Designing a minibinder against an Omp28-related outer membrane protein

The starting design is a 79-residue minibinder with five strands, modelled against an Omp28-related outer membrane protein from Alistipes putredinis.

Target sequence: MPTWNYDFRTVFESVGTGGITATSIRNQIKSAMEEYPAVCGVKAESELDGQTAKIRATVRFQQAGNYKIACVLTENDIQKTNNETLPVFNHVLRAALTNMEGDPIAPAVAEAGERSFDFEVSLNNGWDSQNCEFVIYVFKEEEDAAFIVNNGAVCPVGGKVDYKYESVE

Starting binder sequence: RFLDDDDDELTLFRLPKDKDKDGNPVLVSATIKLDDEDDTATIVYNHPSPDPSLSPDGSVPGTFVFFVGDDVYGVIKFR

Computed backbone of the complex, before any changes:
């Protein structure tokens, strides 16, 4: 039986459909950002080689520790039923290129520096590559072996994204 | 920076709990839309067809990684 492990600190918990407000979500996320500020940055460059979408993600670590990295592919602007009125579906998960709980970054980060990670995926013919994006996110181990998302990036297939979260404090 | 007045959506990626009949992870994403005037949060999943494992009324149990645009990722748990 797989267990949902306590390795991931929950920023917000809700029971059922009630109890969630815009205020409570904004406040809890602000508190988590203050408690667990980003200590790494992520940049990436992607190319599309035929039907193979490729990406090189580079993580700039500012702090030693144990980290995990995840990469998934999404597609935006999906209108499956052609010219029906809304909705248009965005951020549809098409593939997980890693474990979504993250793959260990090995060896552990001993000091500030950069590491690069390569991912690729064969696009389905039904996916519009112009609307596909890679999403990269990096977990850092915190207290009690809990892994908490520290930073990430969204990179269009065939595009690139530079570090832009270095000023998050 | 995190959720200013212009940021009103979170994207959620569900950590896989279930597999389909072929043994593949069931991939799920959802959106939380914030309405500051009504102080509400509406959760919908981002899929053209209903997934039987997800509730259409927004009751989506599980653990989710979330982000806002390019800026913030975290974990949200629904029970």
């Amino acid at each position: 039986m797989p267990t949902w492990n306590y390795d991931f600190r929950t920023v917000f918990e809700s029971v059922g459909t009630g109890g969630i407000t815009a205020t409570s979500i904004r406040n809890q996320i602000k508190s988590a950002m203050e408690e667990y500020p980003a200590v790494c940055g992520v940049k990436a460059e992607s190319e599309l080689d035929g039907q193979t979408a490729k990406i090189r993600a580079t993580v700039r670590f500012q702090q030693a520790g144990n980290y995990k990295i995840a990469c998934v592919l999404t597609e935006n602007d999906i209108q499956k039923t052609n010219n029906e009125t809304l909705p248009v579906f965005n951020h549809v998960l098409r593939a997980a290129l890693t474990n979504m709980e993250g793959d260990p970054i090995a060896p552990a980060v001993a000091e500030a520096g950069e590491r690069s990670f390569d991912f690729e995926v064969s696009l389905n013919n039904g996916w519009d590559s112009q609307n596909c994006e890679f999403v990269i996110y990096v977990f850092k181990e915190e207290e009690d072996a809990a892994f908490i998302v520290n930073n990430g990036a969204v990179c269009p297939v065939g595009g690139k994204v530079d570090y832009k979260y270095e000023s998050v404090e | 920076r995190f959720l200013d007045d212009d940021d009103d959506e979170l994207t959620l990626f569900r950590l896989p709990k279930d597999k389909d009949k072929d043994g593949n992870p069931v991939l799920v994403s959802a959106t939380i839309k914030l309405d500051d005037e009504d102080d509400t949060a509406t959760i919908v999943y981002n899929h053209p067809s209903p997934d039987p494992s997800l509730s259409p009324d927004g009751s989506v149990p599980g653990t989710f990684v979330f982000f806002v645009g390019d800026d913030v990722y975290g974990v949200i748990k629904f029970r």

The binder's Ile32, Leu34 and Phe66 rest against the target helix carrying Ile25, Arg26 and Ile29. Its Asp36 forms a salt bridge with that arginine, and its Asp39 hydrogen-bonds to target Ala22 and Thr23. Binder Phe13, Val65, Phe67 and Tyr73 cover a largely nonpolar stretch of the target's strands.

All structures and binding outcomes here come from computation, and none has been checked by experiment. Each mutant alters the binder and is compared with the working design, the best so far.

Problem. What happens when the starting design takes L3F, D57N and V75Q?

Solution. The mutant is predicted to stabilize the complex and becomes the working design. Phe3 keeps the leucine's contact with target Arg26 and adds Ile29. Gln75 lies against target Ile148 and Val149 and hydrogen-bonds to the Val149 backbone, which a valine side chain cannot do. Asn57, like the aspartate, only grazes the target. The new contacts plausibly help, but the pose also shifts, and no single change can take the credit.

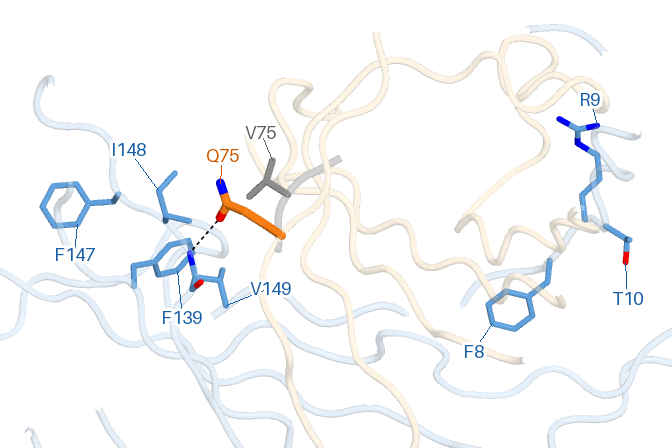
V75Q near target Phe147, Ile148 and Val149, with the old side chain gray, the new one orange and target residues blue. Each close-up shows one of several predicted models, with close polar atoms joined by dashes; the text counts only contacts that most of the models share.

Problem. How do F2R, T11D and L34D fare together?

Solution. They are predicted to destabilize the complex severely and are discarded. No reliable pose emerges, so only the old contacts offer clues. Leu34 sat against target Ala22, Ile25 and Arg26, Thr11 hydrogen-bonded to target His91, and Phe2 hardly reached the target. Putting a charge against the nonpolar Ala22 and Ile25 may be costly, though the other changes could contribute.

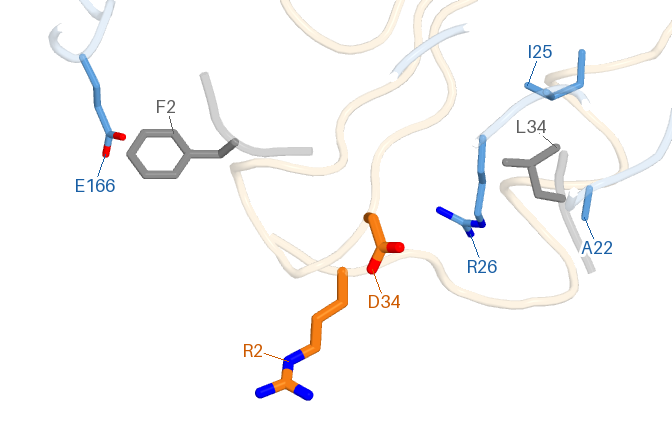
L34D and F2R overlaid on the working design's pose, with target Ala22, Ile25, Arg26 and Glu166.

Problem. What does R1L do?

Solution. Predicted stability is about the same, so Arg1 stays. The arginine touches target Ala38 and hydrogen-bonds to the Asn150 backbone, whereas leucine settles against target Tyr165. The chain's end seems able to trade one contact for another.

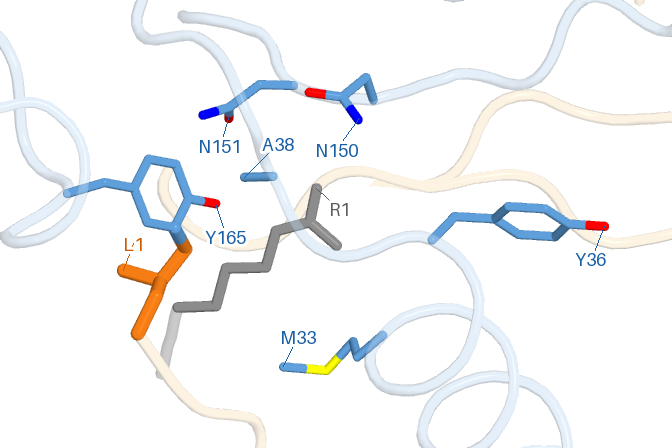
R1L with target Ala38, Asn150 and Tyr165.

Problem. What follows from P25L with D39H?

Solution. A large destabilization is predicted, and neither change is kept. Pro25 lay against target Pro2, while Asp39 hydrogen-bonded to the backbone of target Ala22 and Thr23 and to the Thr23 side chain. The mutant has no trustworthy pose. A bulky histidine may fit that site poorly, or losing proline may loosen its loop.

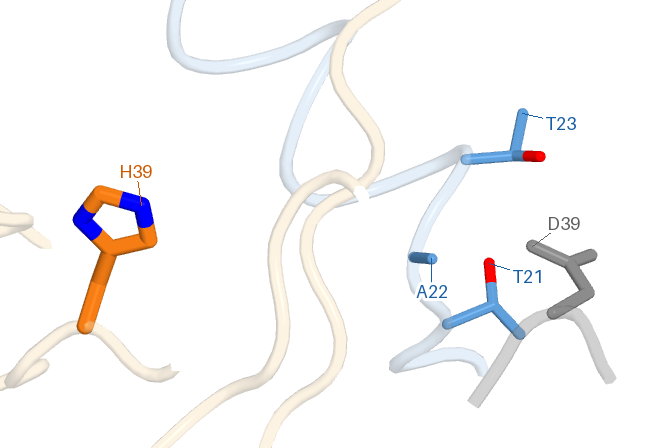
D39H overlaid on the working design's pose, with target Thr21, Ala22 and Thr23.

Problem. How does the complex respond to S59I?

Solution. This change is predicted to stabilize it and is carried forward. Serine only brushed target Ile20, while isoleucine rests against both Ile20 and Ser14. A larger nonpolar side chain probably covers the target's isoleucine better, although contacts elsewhere also rearrange.

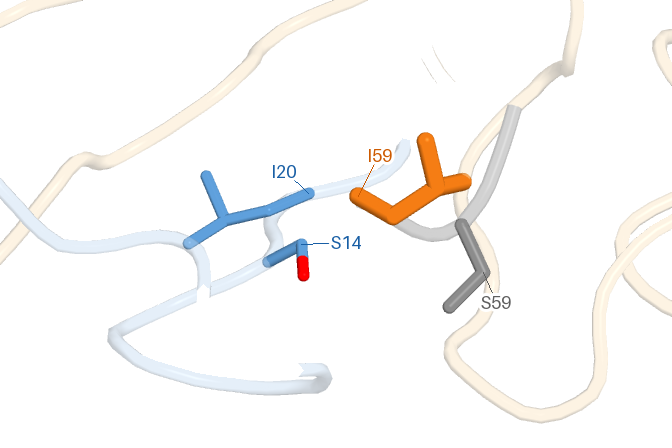
S59I with target Ser14 and Ile20.

Problem. What is the effect of P50W?

Solution. The prediction hardly moves, and Pro50 remains. Proline has no lasting contact with the target, while tryptophan reaches target Phe12. Other contacts come and go, and the added aromatic contact brings no net gain.

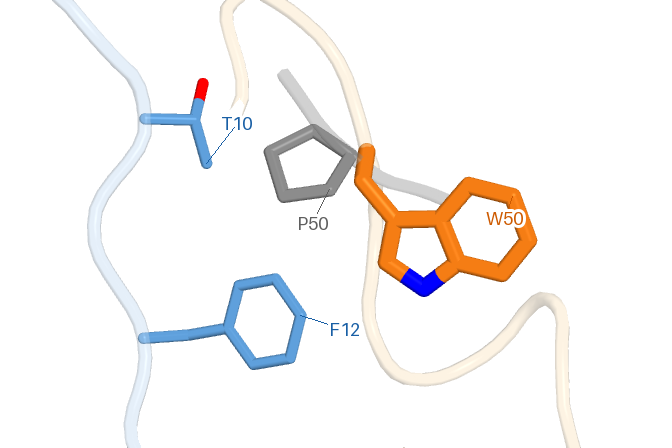
P50W with target Thr10 and Phe12.

Problem. And what of F78V?

Solution. It is predicted to destabilize the complex, so Phe78 stays. The ring lies against target Ile20, which the shorter valine scarcely reaches. Together with S59I, this suggests that covering Ile20 matters.

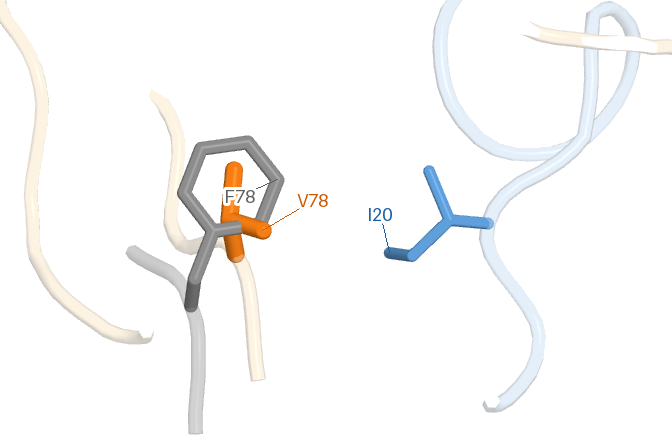
F78V with target Ile20.

Problem. What comes of F66Y?

Solution. Modelled stability is essentially unchanged, and Phe66 is retained. Both rings rest on target Ile29, and the added hydroxyl shows no hydrogen bond to the target. The shared ring appears to make the contact.

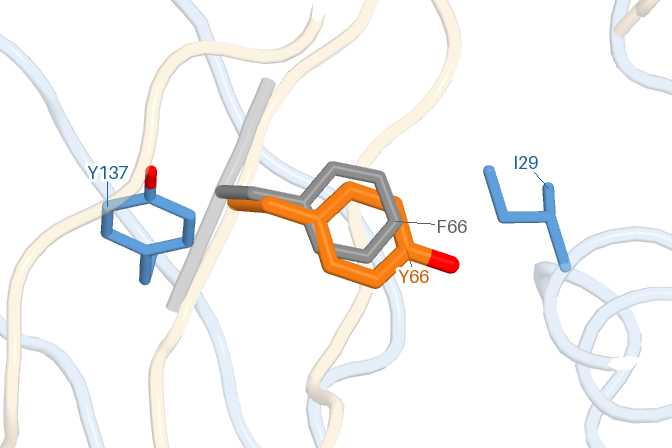
F66Y with target Ile29 and Tyr137.

Problem. How does a mutant with F3M and D39N compare?

Solution. It is predicted to be about as stable and is not adopted. Phe3 now spans target Arg26, Ile29, Lys30 and Met33, of which methionine keeps only Ile29. Binder Phe2 picks up Met33, perhaps compensating. Asn39 preserves the aspartate's hydrogen bonds to target Ala22 and Thr23.

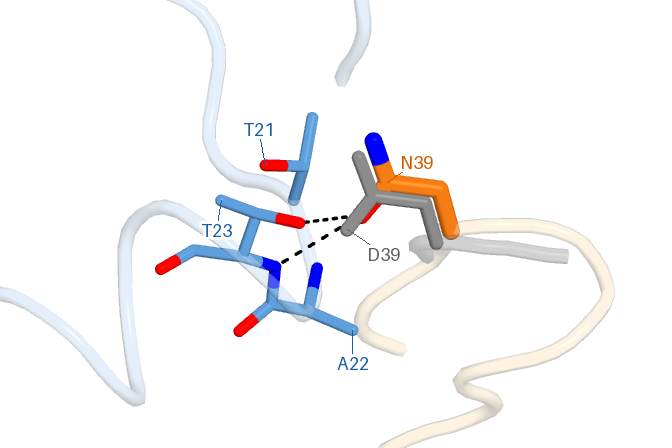
D39N with target Thr21, Ala22 and Thr23.

Problem. What does T42L bring?

Solution. No real difference is predicted, so Thr42 stays. Threonine and leucine both lean on target Glu13, a charged neighbor that presumably offers little reward for extra nonpolar surface.

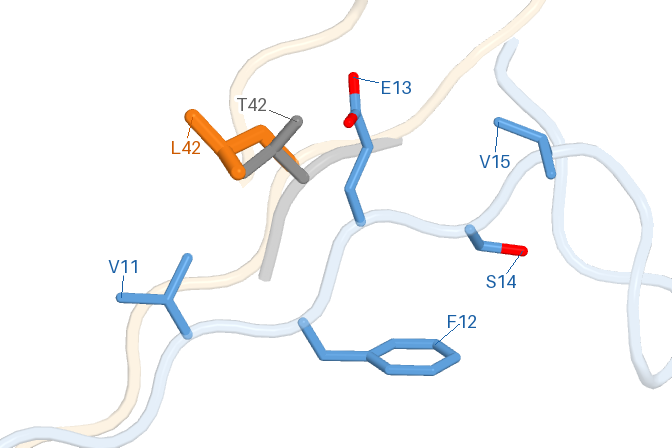
T42L with target Phe12, Glu13 and Ser14.

Problem. What happens with D39Q, P50T and Q75F?

Solution. The combination is predicted to destabilize the complex sharply and is dropped. The longer Gln39 still hydrogen-bonds to target Thr23 but loses the Ala22 backbone. Phe75 meets target Phe139 and Val149 but gives up the glutamine's backbone hydrogen bond. Thr50, like proline, makes no lasting contact. The pose shifts, and the lost hydrogen bonds are plausible causes that this mutant cannot separate.

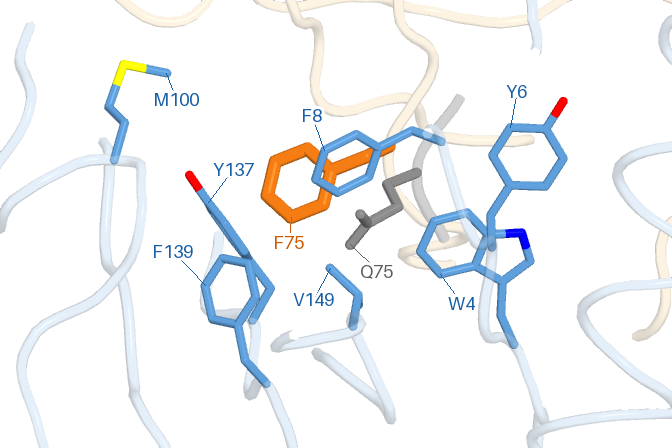
Q75F with target Tyr137, Phe139 and Val149.

Problem. How does L10A fare?

Solution. It leaves predicted stability roughly where it was, and Leu10 remains. Alanine loses the leucine's contact with target Ile29. That contact seems dispensable, perhaps because binder Phe66 also covers Ile29.

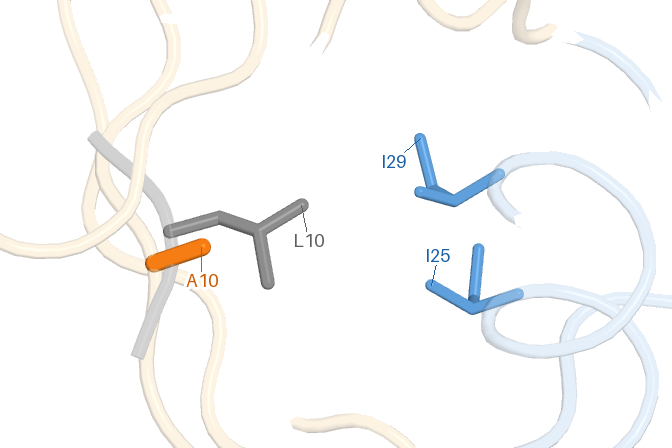
L10A with target Ile25 and Ile29.

Problem. What results from L27F with I32V?

Solution. The pair is predicted to be about neutral and is left behind. Phe27 extends the leucine's contact with target Leu93 to Trp4 and Met100, while Val32 largely withdraws from target Ile25. A gain and a loss may cancel, or both may be minor.

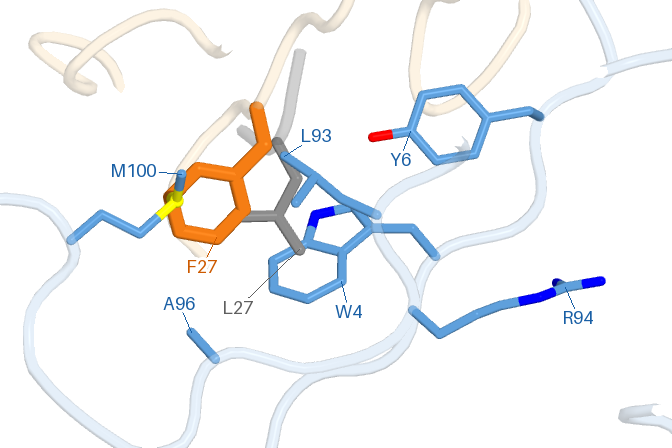
L27F with target Trp4, Leu93 and Met100.

Problem. What do F3L, F66V and Q75V do together?

Solution. Destabilization is predicted, and the working design stands. Leu3 keeps target Arg26 and Ile29 but loses Lys30 and Met33. Val66 only skims target Ile29. Val75 still touches target Val149 but loses Ile148 and the backbone hydrogen bond. Each smaller side chain gives something up, so the cost cannot be assigned to one.

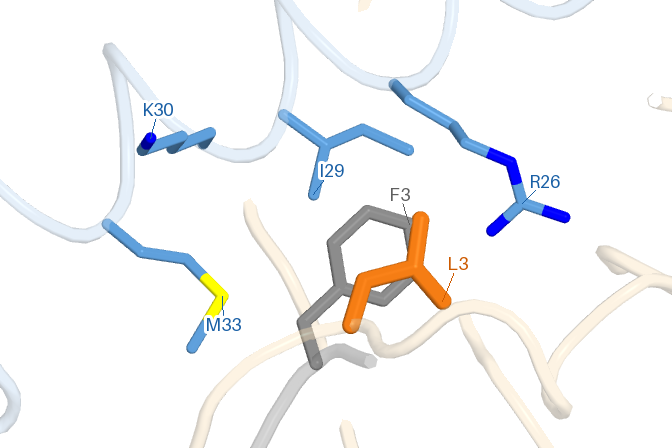
F3L with target Arg26, Ile29, Lys30 and Met33.

Problem. What does D39N do alone?

Solution. The complex is predicted to be about equally stable, and Asp39 stays. Asparagine keeps the hydrogen bonds to target Ala22 and Thr23 and also touches Thr21. The site appears to depend on reach and hydrogen bonding more than on negative charge.

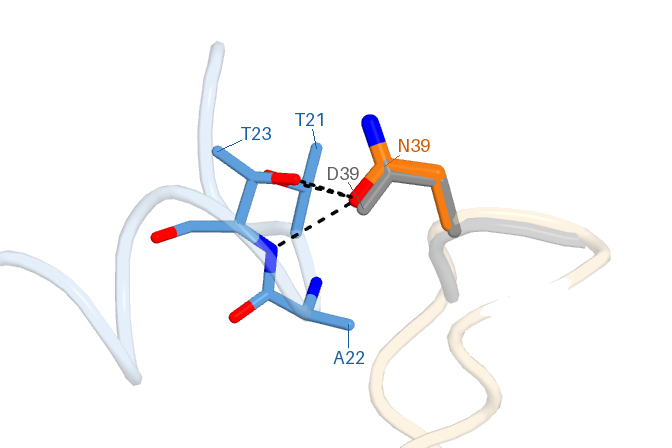
D39N with target Thr21, Ala22 and Thr23.

Problem. What is the outcome of S29T with I59V?

Solution. These changes are predicted to stabilize the complex, and both are kept. Thr29 loses the serine's hydrogen bond to the target His91 backbone and just brushes Leu93. Val59 keeps target Ile20 but lets go of Ser14. These local losses do not explain the gain. Elsewhere, binder Ala41 and Tyr45 gain backbone-to-backbone hydrogen bonds with target Gly16 and Phe12, so better strand pairing may be responsible.

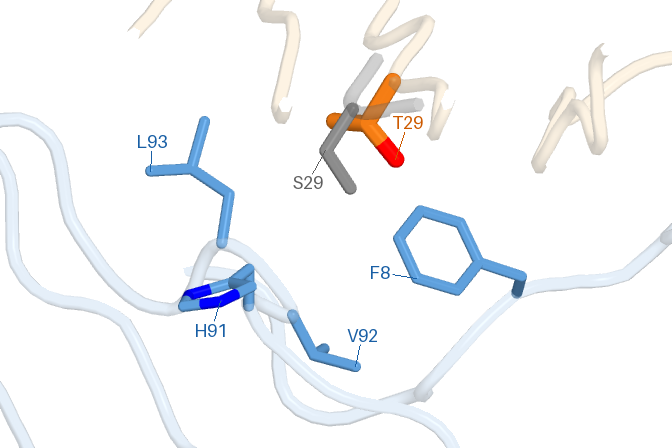
S29T with target His91, Val92 and Leu93.

This last mutant is the best overall. It carries L3F, S29T, D57N, S59V and V75Q, has a confidently modelled interface, and is predicted to form a far more stable complex than the starting design.

Final binder sequence: RFFDDDDDELTLFRLPKDKDKDGNPVLVTATIKLDDEDDTATIVYNHPSPDPSLSPNGVVPGTFVFFVGDDVYGQIKFR

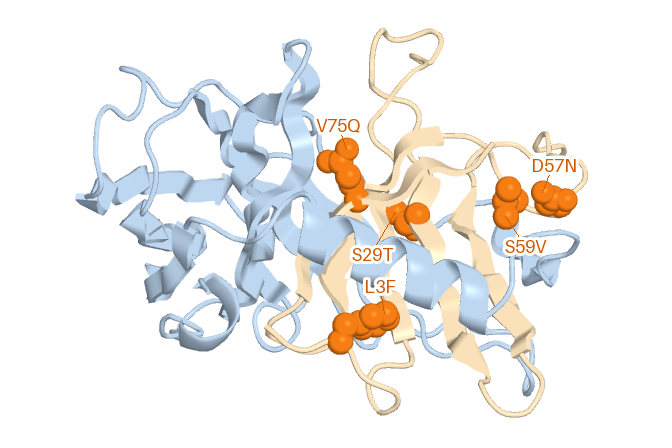
The final complex, with the target pale blue, the binder pale orange and side chains that differ from the start as orange spheres.

What does this target want from a binder? The predictions favor nonpolar cover for target Ile20, supplied by phenylalanine at binder position 78 and valine or isoleucine at 59. Along the target helix, the favored design has Leu34, a ring at 66, where phenylalanine or tyrosine serves, and phenylalanine at 3, where methionine also seems tolerated. Binder Phe13, Val65, Phe67 and Tyr73 cover the target's strands, though they are never varied.

The predictions also favor well-placed hydrogen bonds: aspartate or asparagine at binder position 39 for target Ala22 and Thr23, glutamine at 75 for the target Val149 backbone, and backbone pairing of binder residues 41 to 47 with target residues 10 to 16. Extra bulk at binder positions 42 and 50 earns no predicted gain.

The clearest thing to avoid is shrinking Phe78. Aspartate at 34, histidine or glutamine at 39, valine at 66, and valine or phenylalanine at 75 also deserve caution, although the evidence against them comes only from combined changes.